# Reading the interface of a minibinder and a helix-turn-helix regulator

The binder covers a patch of strands on its target, flanked by a charged loop near the N-terminus and a helical stretch. That target is a helix-turn-helix transcriptional regulator from Microbacterium, possibly just one domain of it.

Target sequence: MQRAIADRRLVRVAYEGAARSGPSVLLPLVVGSRGARWYLLAAPARNGTADLDGIRTYRVDRIIALDVLEEHGAPPDGFDGPALWRRMVEEVEGLRGEARALVRVEPWALRALRDRFGRQGRPVDGRPHVVEVRAQSVPALAEQLAGWADAIEVLEPTEVRRALRELGERIVRRHRDP

Starting minibinder, 67 residues: MSEEEARKQLKELADILLELLAILVQNGSLSEEDEKKKEEVAQKMKDIYIKVYGFPEEDFSVIIIIQ

The binder's first helix lies across the strands, its second helix touches target W38, and its C-terminal loop reaches target P82 and W85. Every structure and binding outcome here is predicted; none is measured.

Each trial mutates the incumbent, the best design so far, and is compared with it. Mutations always belong to the binder, and the target's residues are marked as such.

## The first helix and the C-terminal loop

Problem 1. True or false: L18R with F55W changes predicted binding very little.

Solution. False; predicted binding deteriorates. L18, in the first helix, rests on target V11, P28 and V68, while loop residue F55 rests on target P82. The variant has no reliable placement. A charge on that nonpolar patch is a plausible cause, but the bulkier tryptophan could also contribute.

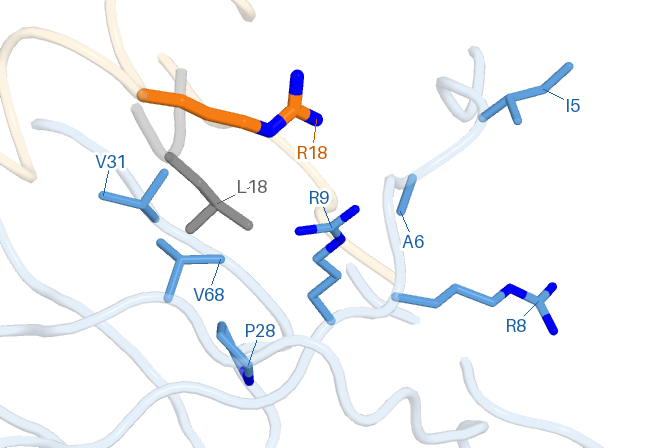
L18R near target R9, P28 and V68, with the old side chain gray, the new one orange and target residues blue. Here and below, any dashes link polar atoms that lie close in one sampled model; the description keeps to bonds found in a majority of the models.

Problem 2. Assume R7M is introduced. Is binding predicted to drop?

Solution. No, it is predicted to stay level. R7, early in the first helix, only grazes target M1. Methionine lies against target R3 and A6 and the binder shifts, with no net benefit. The starting design remains the incumbent.

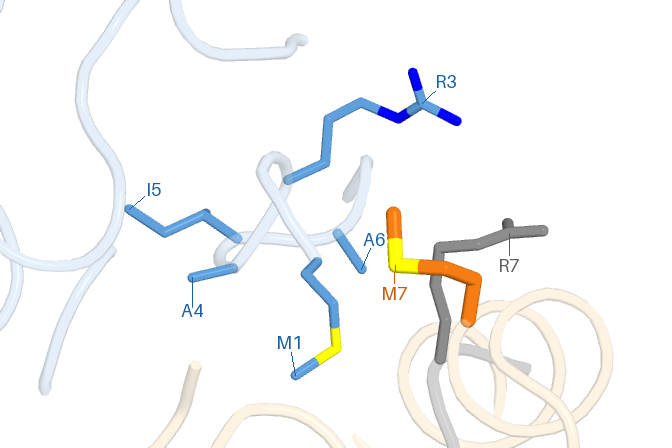
R7M beside target M1, R3 and A6.

Problem 3. Is predicted binding diminished in the F55I variant?

Solution. No, it is essentially undiminished. Isoleucine hardly reaches target P82, where phenylalanine makes contact, so that contact seems to contribute little here.

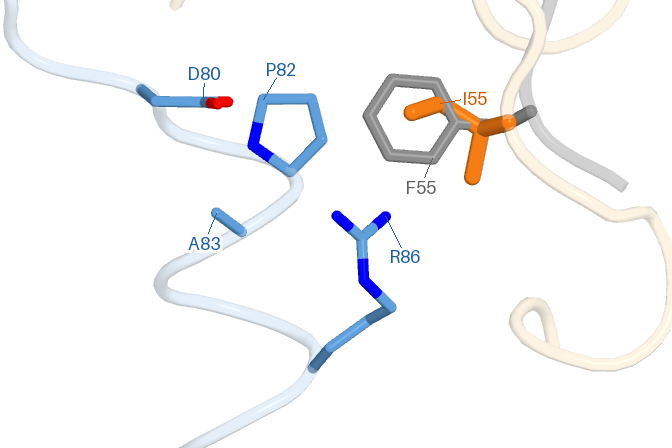
F55I near target D80 and P82.

Problem 4. True or false: L21P leaves predicted binding much as it is.

Solution. False; it deteriorates sharply. L21 sits midway along the first helix, against target V31, V60 and L66. With proline, no convincing complex emerges. Proline probably both disrupts the helix and leaves this hydrophobic site unfilled.

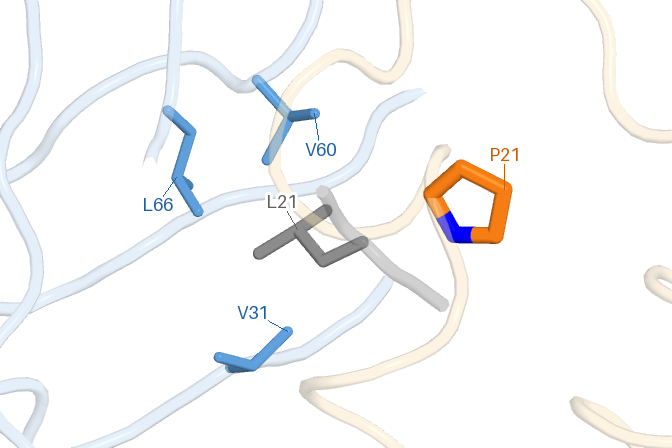
L21P laid onto the earlier pose, with target V31, V60 and L66.

Problem 5. Assume K38A and F55L are introduced. Is binding predicted to drop?

Solution. No, it is predicted to hold steady. Shortening K38 in the second helix removes its contact with target W38, while L55 still touches target P82. Neither original side chain appears essential, and the incumbent stays.

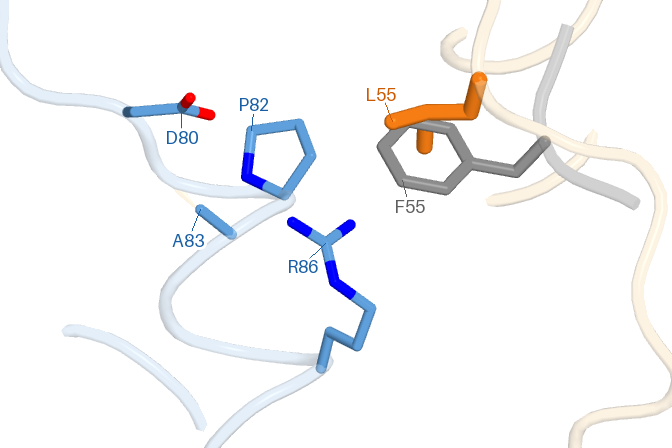
F55L near target P82 and R86.

Problem 6. Is predicted binding diminished in the V62G variant?

Solution. No; it is enhanced. Loop residue V62 leans on target S33 and R34, whereas glycine forms a backbone-to-backbone hydrogen bond with target S33. The binder shifts, bringing R7 to the backbone of target I5, K11 to target H72 and L18 to target R9. Glycine's flexibility may let the whole binder settle better. This variant becomes the incumbent.

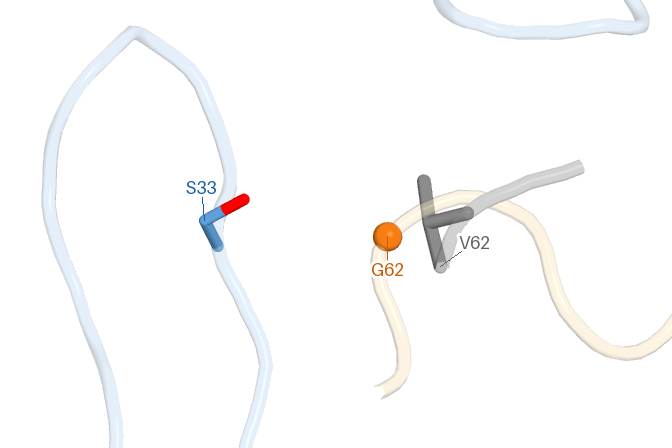
V62G beside target S33, with the old binder laid onto the new pose.

Problem 7. True or false: I63K changes predicted binding very little.

Solution. True. This loop position gives up packing against target P82 and W85 for a backbone hydrogen bond with target S33, and R7 loses its bond to target I5. The changes may roughly cancel. I63 stays.

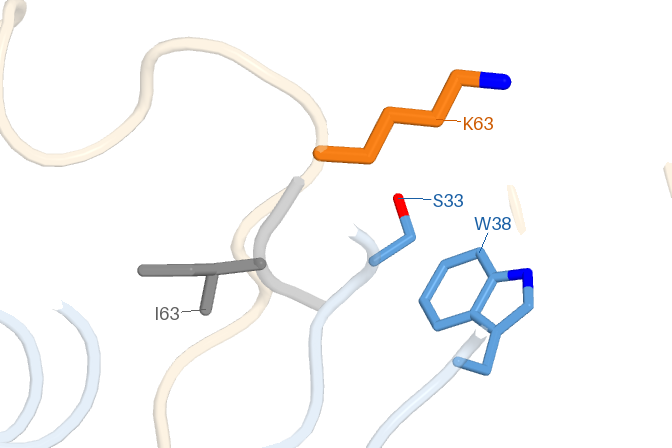
I63K near target S33 and W38, with the old binder laid onto the new pose.

## The first helix and the target's strands and N-terminus

Problem 8. Assume L21H is introduced. Is binding predicted to drop?

Solution. Yes, it is predicted to drop steeply. The incumbent's L21 nestles against target V60 and L66, but the histidine variant finds no dependable position. A flat, polar ring is probably a poor match for these aliphatic side chains.

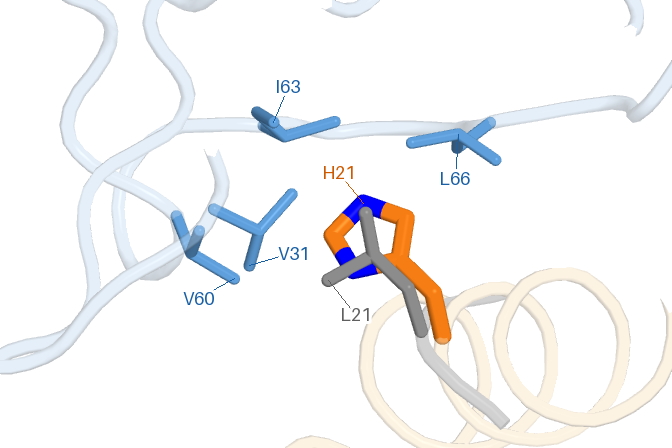
L21H laid onto the earlier pose, with target V31, V60 and L66.

Problem 9. Is predicted binding diminished with R7W and I63Y together?

Solution. Yes, it is diminished. W7 lies against target Q2, A4 and I5 but lacks arginine's hydrogen bonds to the backbone there. Y63 trades target P82 and W85 for a backbone bond with target S33. The binder shifts, gaining contacts at target V31 and W38 while losing those at target R9 and H72. Neither mutation can be blamed alone.

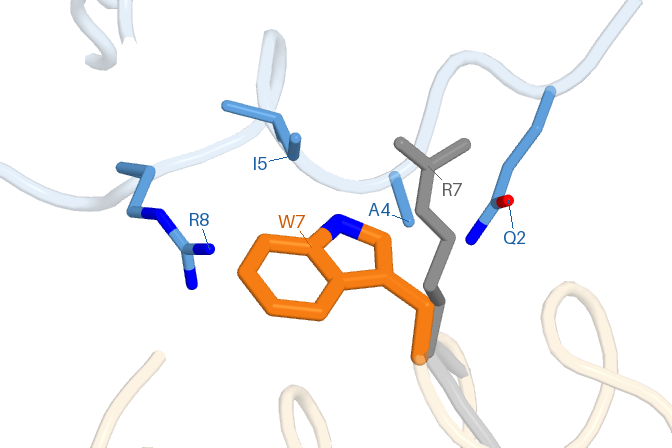
R7W near target Q2, A4 and I5, with the old binder laid onto the new pose.

Problem 10. True or false: L21W has little effect on predicted binding.

Solution. False; it deteriorates greatly. Leucine's fit against target V60 and L66 gives way to an uncertain complex. Tryptophan is hydrophobic too, so size and shape seem to matter as well.

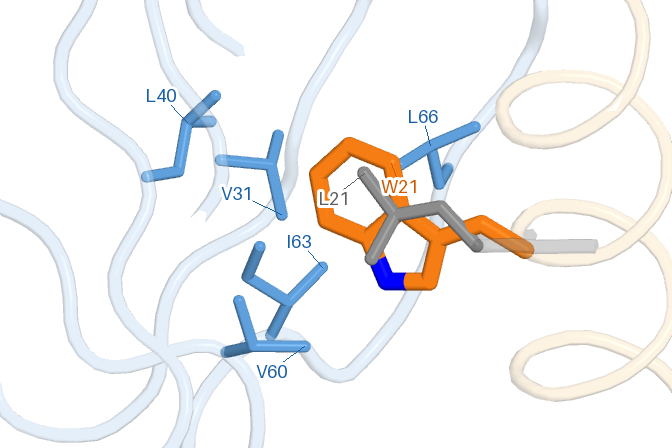
L21W among target V31, L40, V60 and L66.

Problem 11. Assume L18E is introduced. Is binding predicted to drop?

Solution. Yes, a large drop is predicted. L18 touches target R9, P28 and V68, and its replacement leaves the binder without a trustworthy placement. Glutamate might pair with the arginine, but the patch appears to need a nonpolar partner, which would also fit the earlier L18R variant.

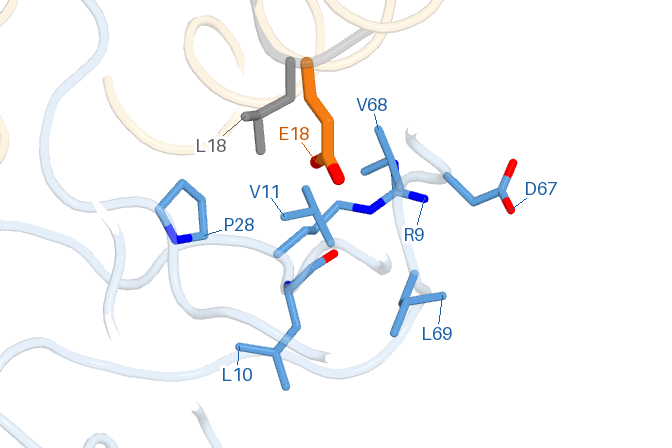
L18E laid onto the earlier pose, with target R9, V11, P28 and V68.

Problem 12. Is predicted binding diminished with E3Y and E19R together?

Solution. No; it is enhanced. At the start of the helix, E3 has no lasting contact, whereas tyrosine lies against target R3. E19R exchanges a salt bridge with target R9 and contact with target V68 for a like charge near target R9, which looks unfavorable. However, D15 now bridges to target R9, K11 bridges to target D7, and L18 touches target V11. The credit cannot be divided, and both mutations enter the incumbent.

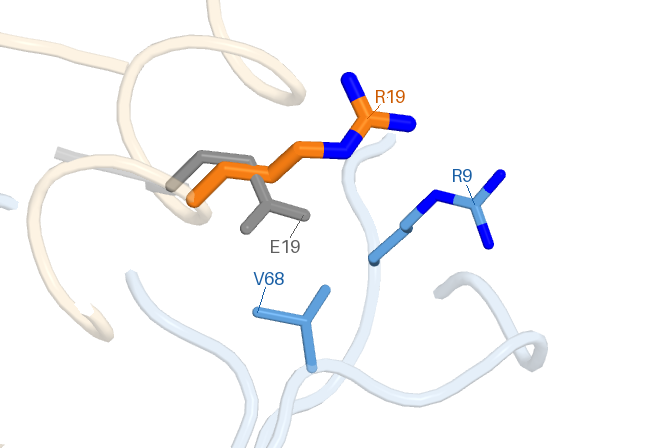
E19R beside target R9 and V68.

Problem 13. True or false: L10F changes predicted binding very little.

Solution. False; it deteriorates. Leucine and phenylalanine alike only brush target A6 from the first helix, so local contacts do not explain the result. Elsewhere, Y3 leaves target R3 and D59 leaves target P82.

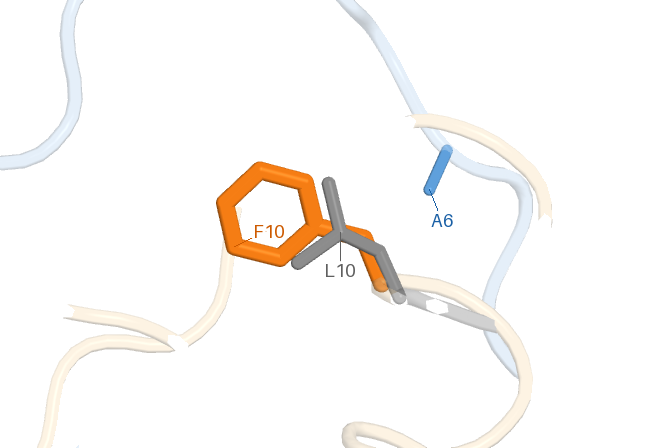
L10F near target A6.

## The polar rim and the loop

Problem 14. Assume D15M and E58W are introduced. Is binding predicted to drop?

Solution. Yes, it is predicted to fall heavily. D15, in the first helix, forms a salt bridge with target R9, while loop residue E58 has no regular partner. The variant cannot be placed with confidence. Losing the bridge may matter, though the new tryptophan could share the blame.

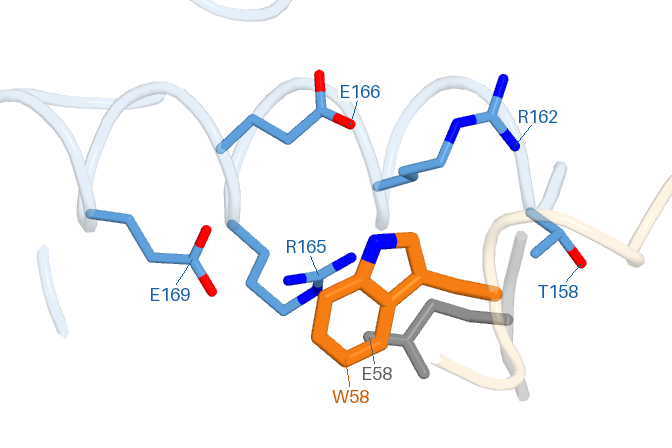
E58W laid onto the earlier pose, with target R162, R165 and E166.

Problem 15. Is predicted binding diminished in the F55Y variant?

Solution. No; it is enhanced. F55 touches target D80 and P82. Tyrosine keeps the proline contact and adds a hydrogen bond to the backbone of target A4. Y49 and Y53 also engage the target's N-terminus, and Y3 moves from target R3 to Q2, although K11 loses its salt bridge. The hydroxyl, absent from every other residue tried here, probably helps secure this segment. F55Y joins the incumbent.

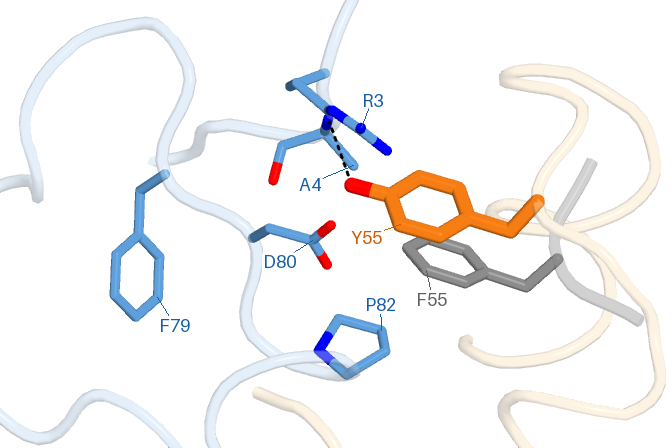
F55Y with target A4, D80 and P82.

Problem 16. True or false: D15Y barely alters predicted binding.

Solution. False; it deteriorates. Tyrosine lies against target R9 and V68 but cannot form aspartate's salt bridge, and Y55 loses its bond to target A4. As with the D15M variant, this suggests that the negative charge matters.

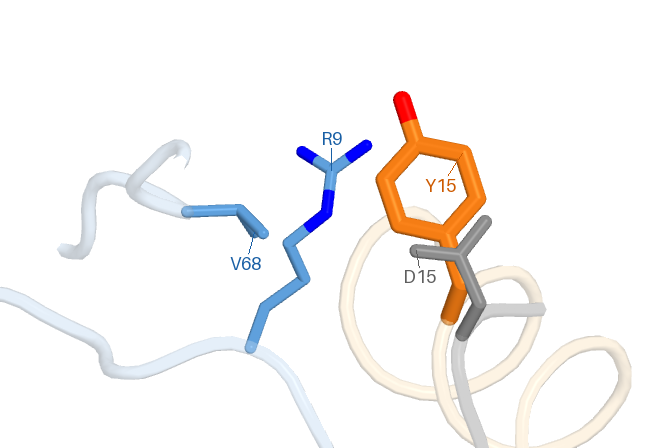
D15Y beside target R9 and V68.

Problem 17. Assume K11D and L24I are introduced. Is binding predicted to drop?

Solution. Yes, it is predicted to drop sharply. In the first helix, position 11 exchanges contacts with target D7 and H72 for a salt bridge with target R8. Position 24 keeps target W38 but loses target V60. Y3, L18 and Y49 also shed contacts. The new bridge evidently fails to compensate, though neither mutation is tested alone.

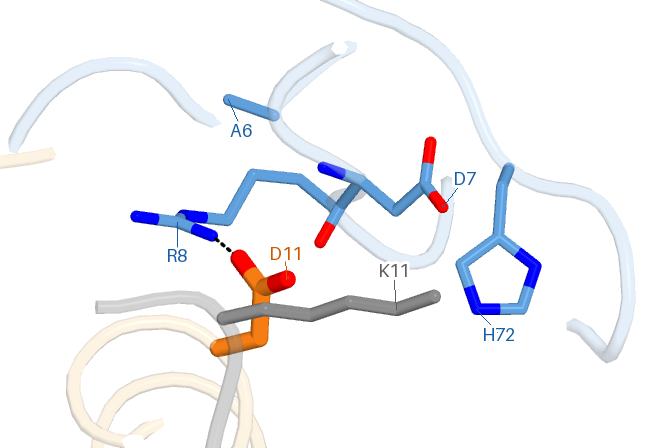
K11D among target D7, R8 and H72.

Problem 18. Is predicted binding diminished with L21Q and G62P together?

Solution. Yes, it is greatly diminished, and no credible complex emerges. Glutamine puts a polar group where leucine meets target V60 and L66. G62 has no persistent contact by now, but proline would stiffen the loop. The other substitutions at position 21 make L21Q a likely contributor.

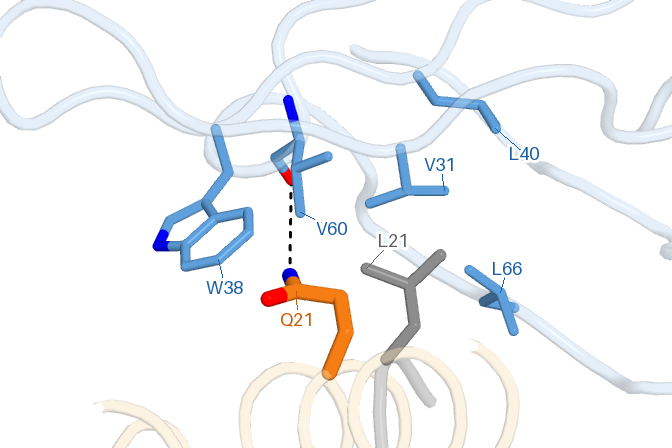
L21Q among target V31, V60 and L66.

## The whole interface

The best design carries E3Y, E19R, F55Y and V62G. It is predicted to bind far better than the starting design, with a confidently modelled interface.

Final sequence: MSYEEARKQLKELADILLRLLAILVQNGSLSEEDEKKKEEVAQKMKDIYIKVYGYPEEDFSGIIIIQ

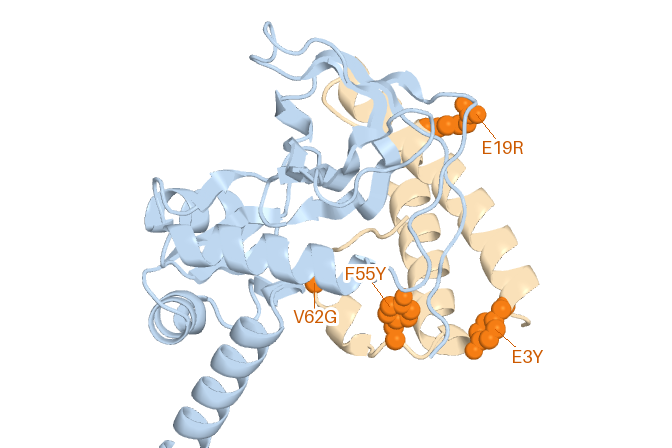
The final complex, with the target pale blue, the binder pale orange and side chains that differ from the start as orange spheres.

The predictions favor an aliphatic face on the first helix: L18 against target P28 and V68, and L21 against target V60 and L66. L24 and V25 extend this face, though neither is tested alone. At the rim, they favor an acidic residue at 15 opposite target R9, and tyrosine at 55 to link target P82 with the backbone of target A4. Glycine is preferred to valine at 62, in a loop where I64 meets target W85 and I65 hydrogen-bonds to target V31. Y3 and R19 are supported only as a pair.

The predictions argue against charge at 18, proline, polar or oversized residues at 21, phenylalanine at 10, and giving up the acid at 15. They also disfavor K11D with L24I and R7W with I63Y, both of which make new contacts at the expense of existing ones.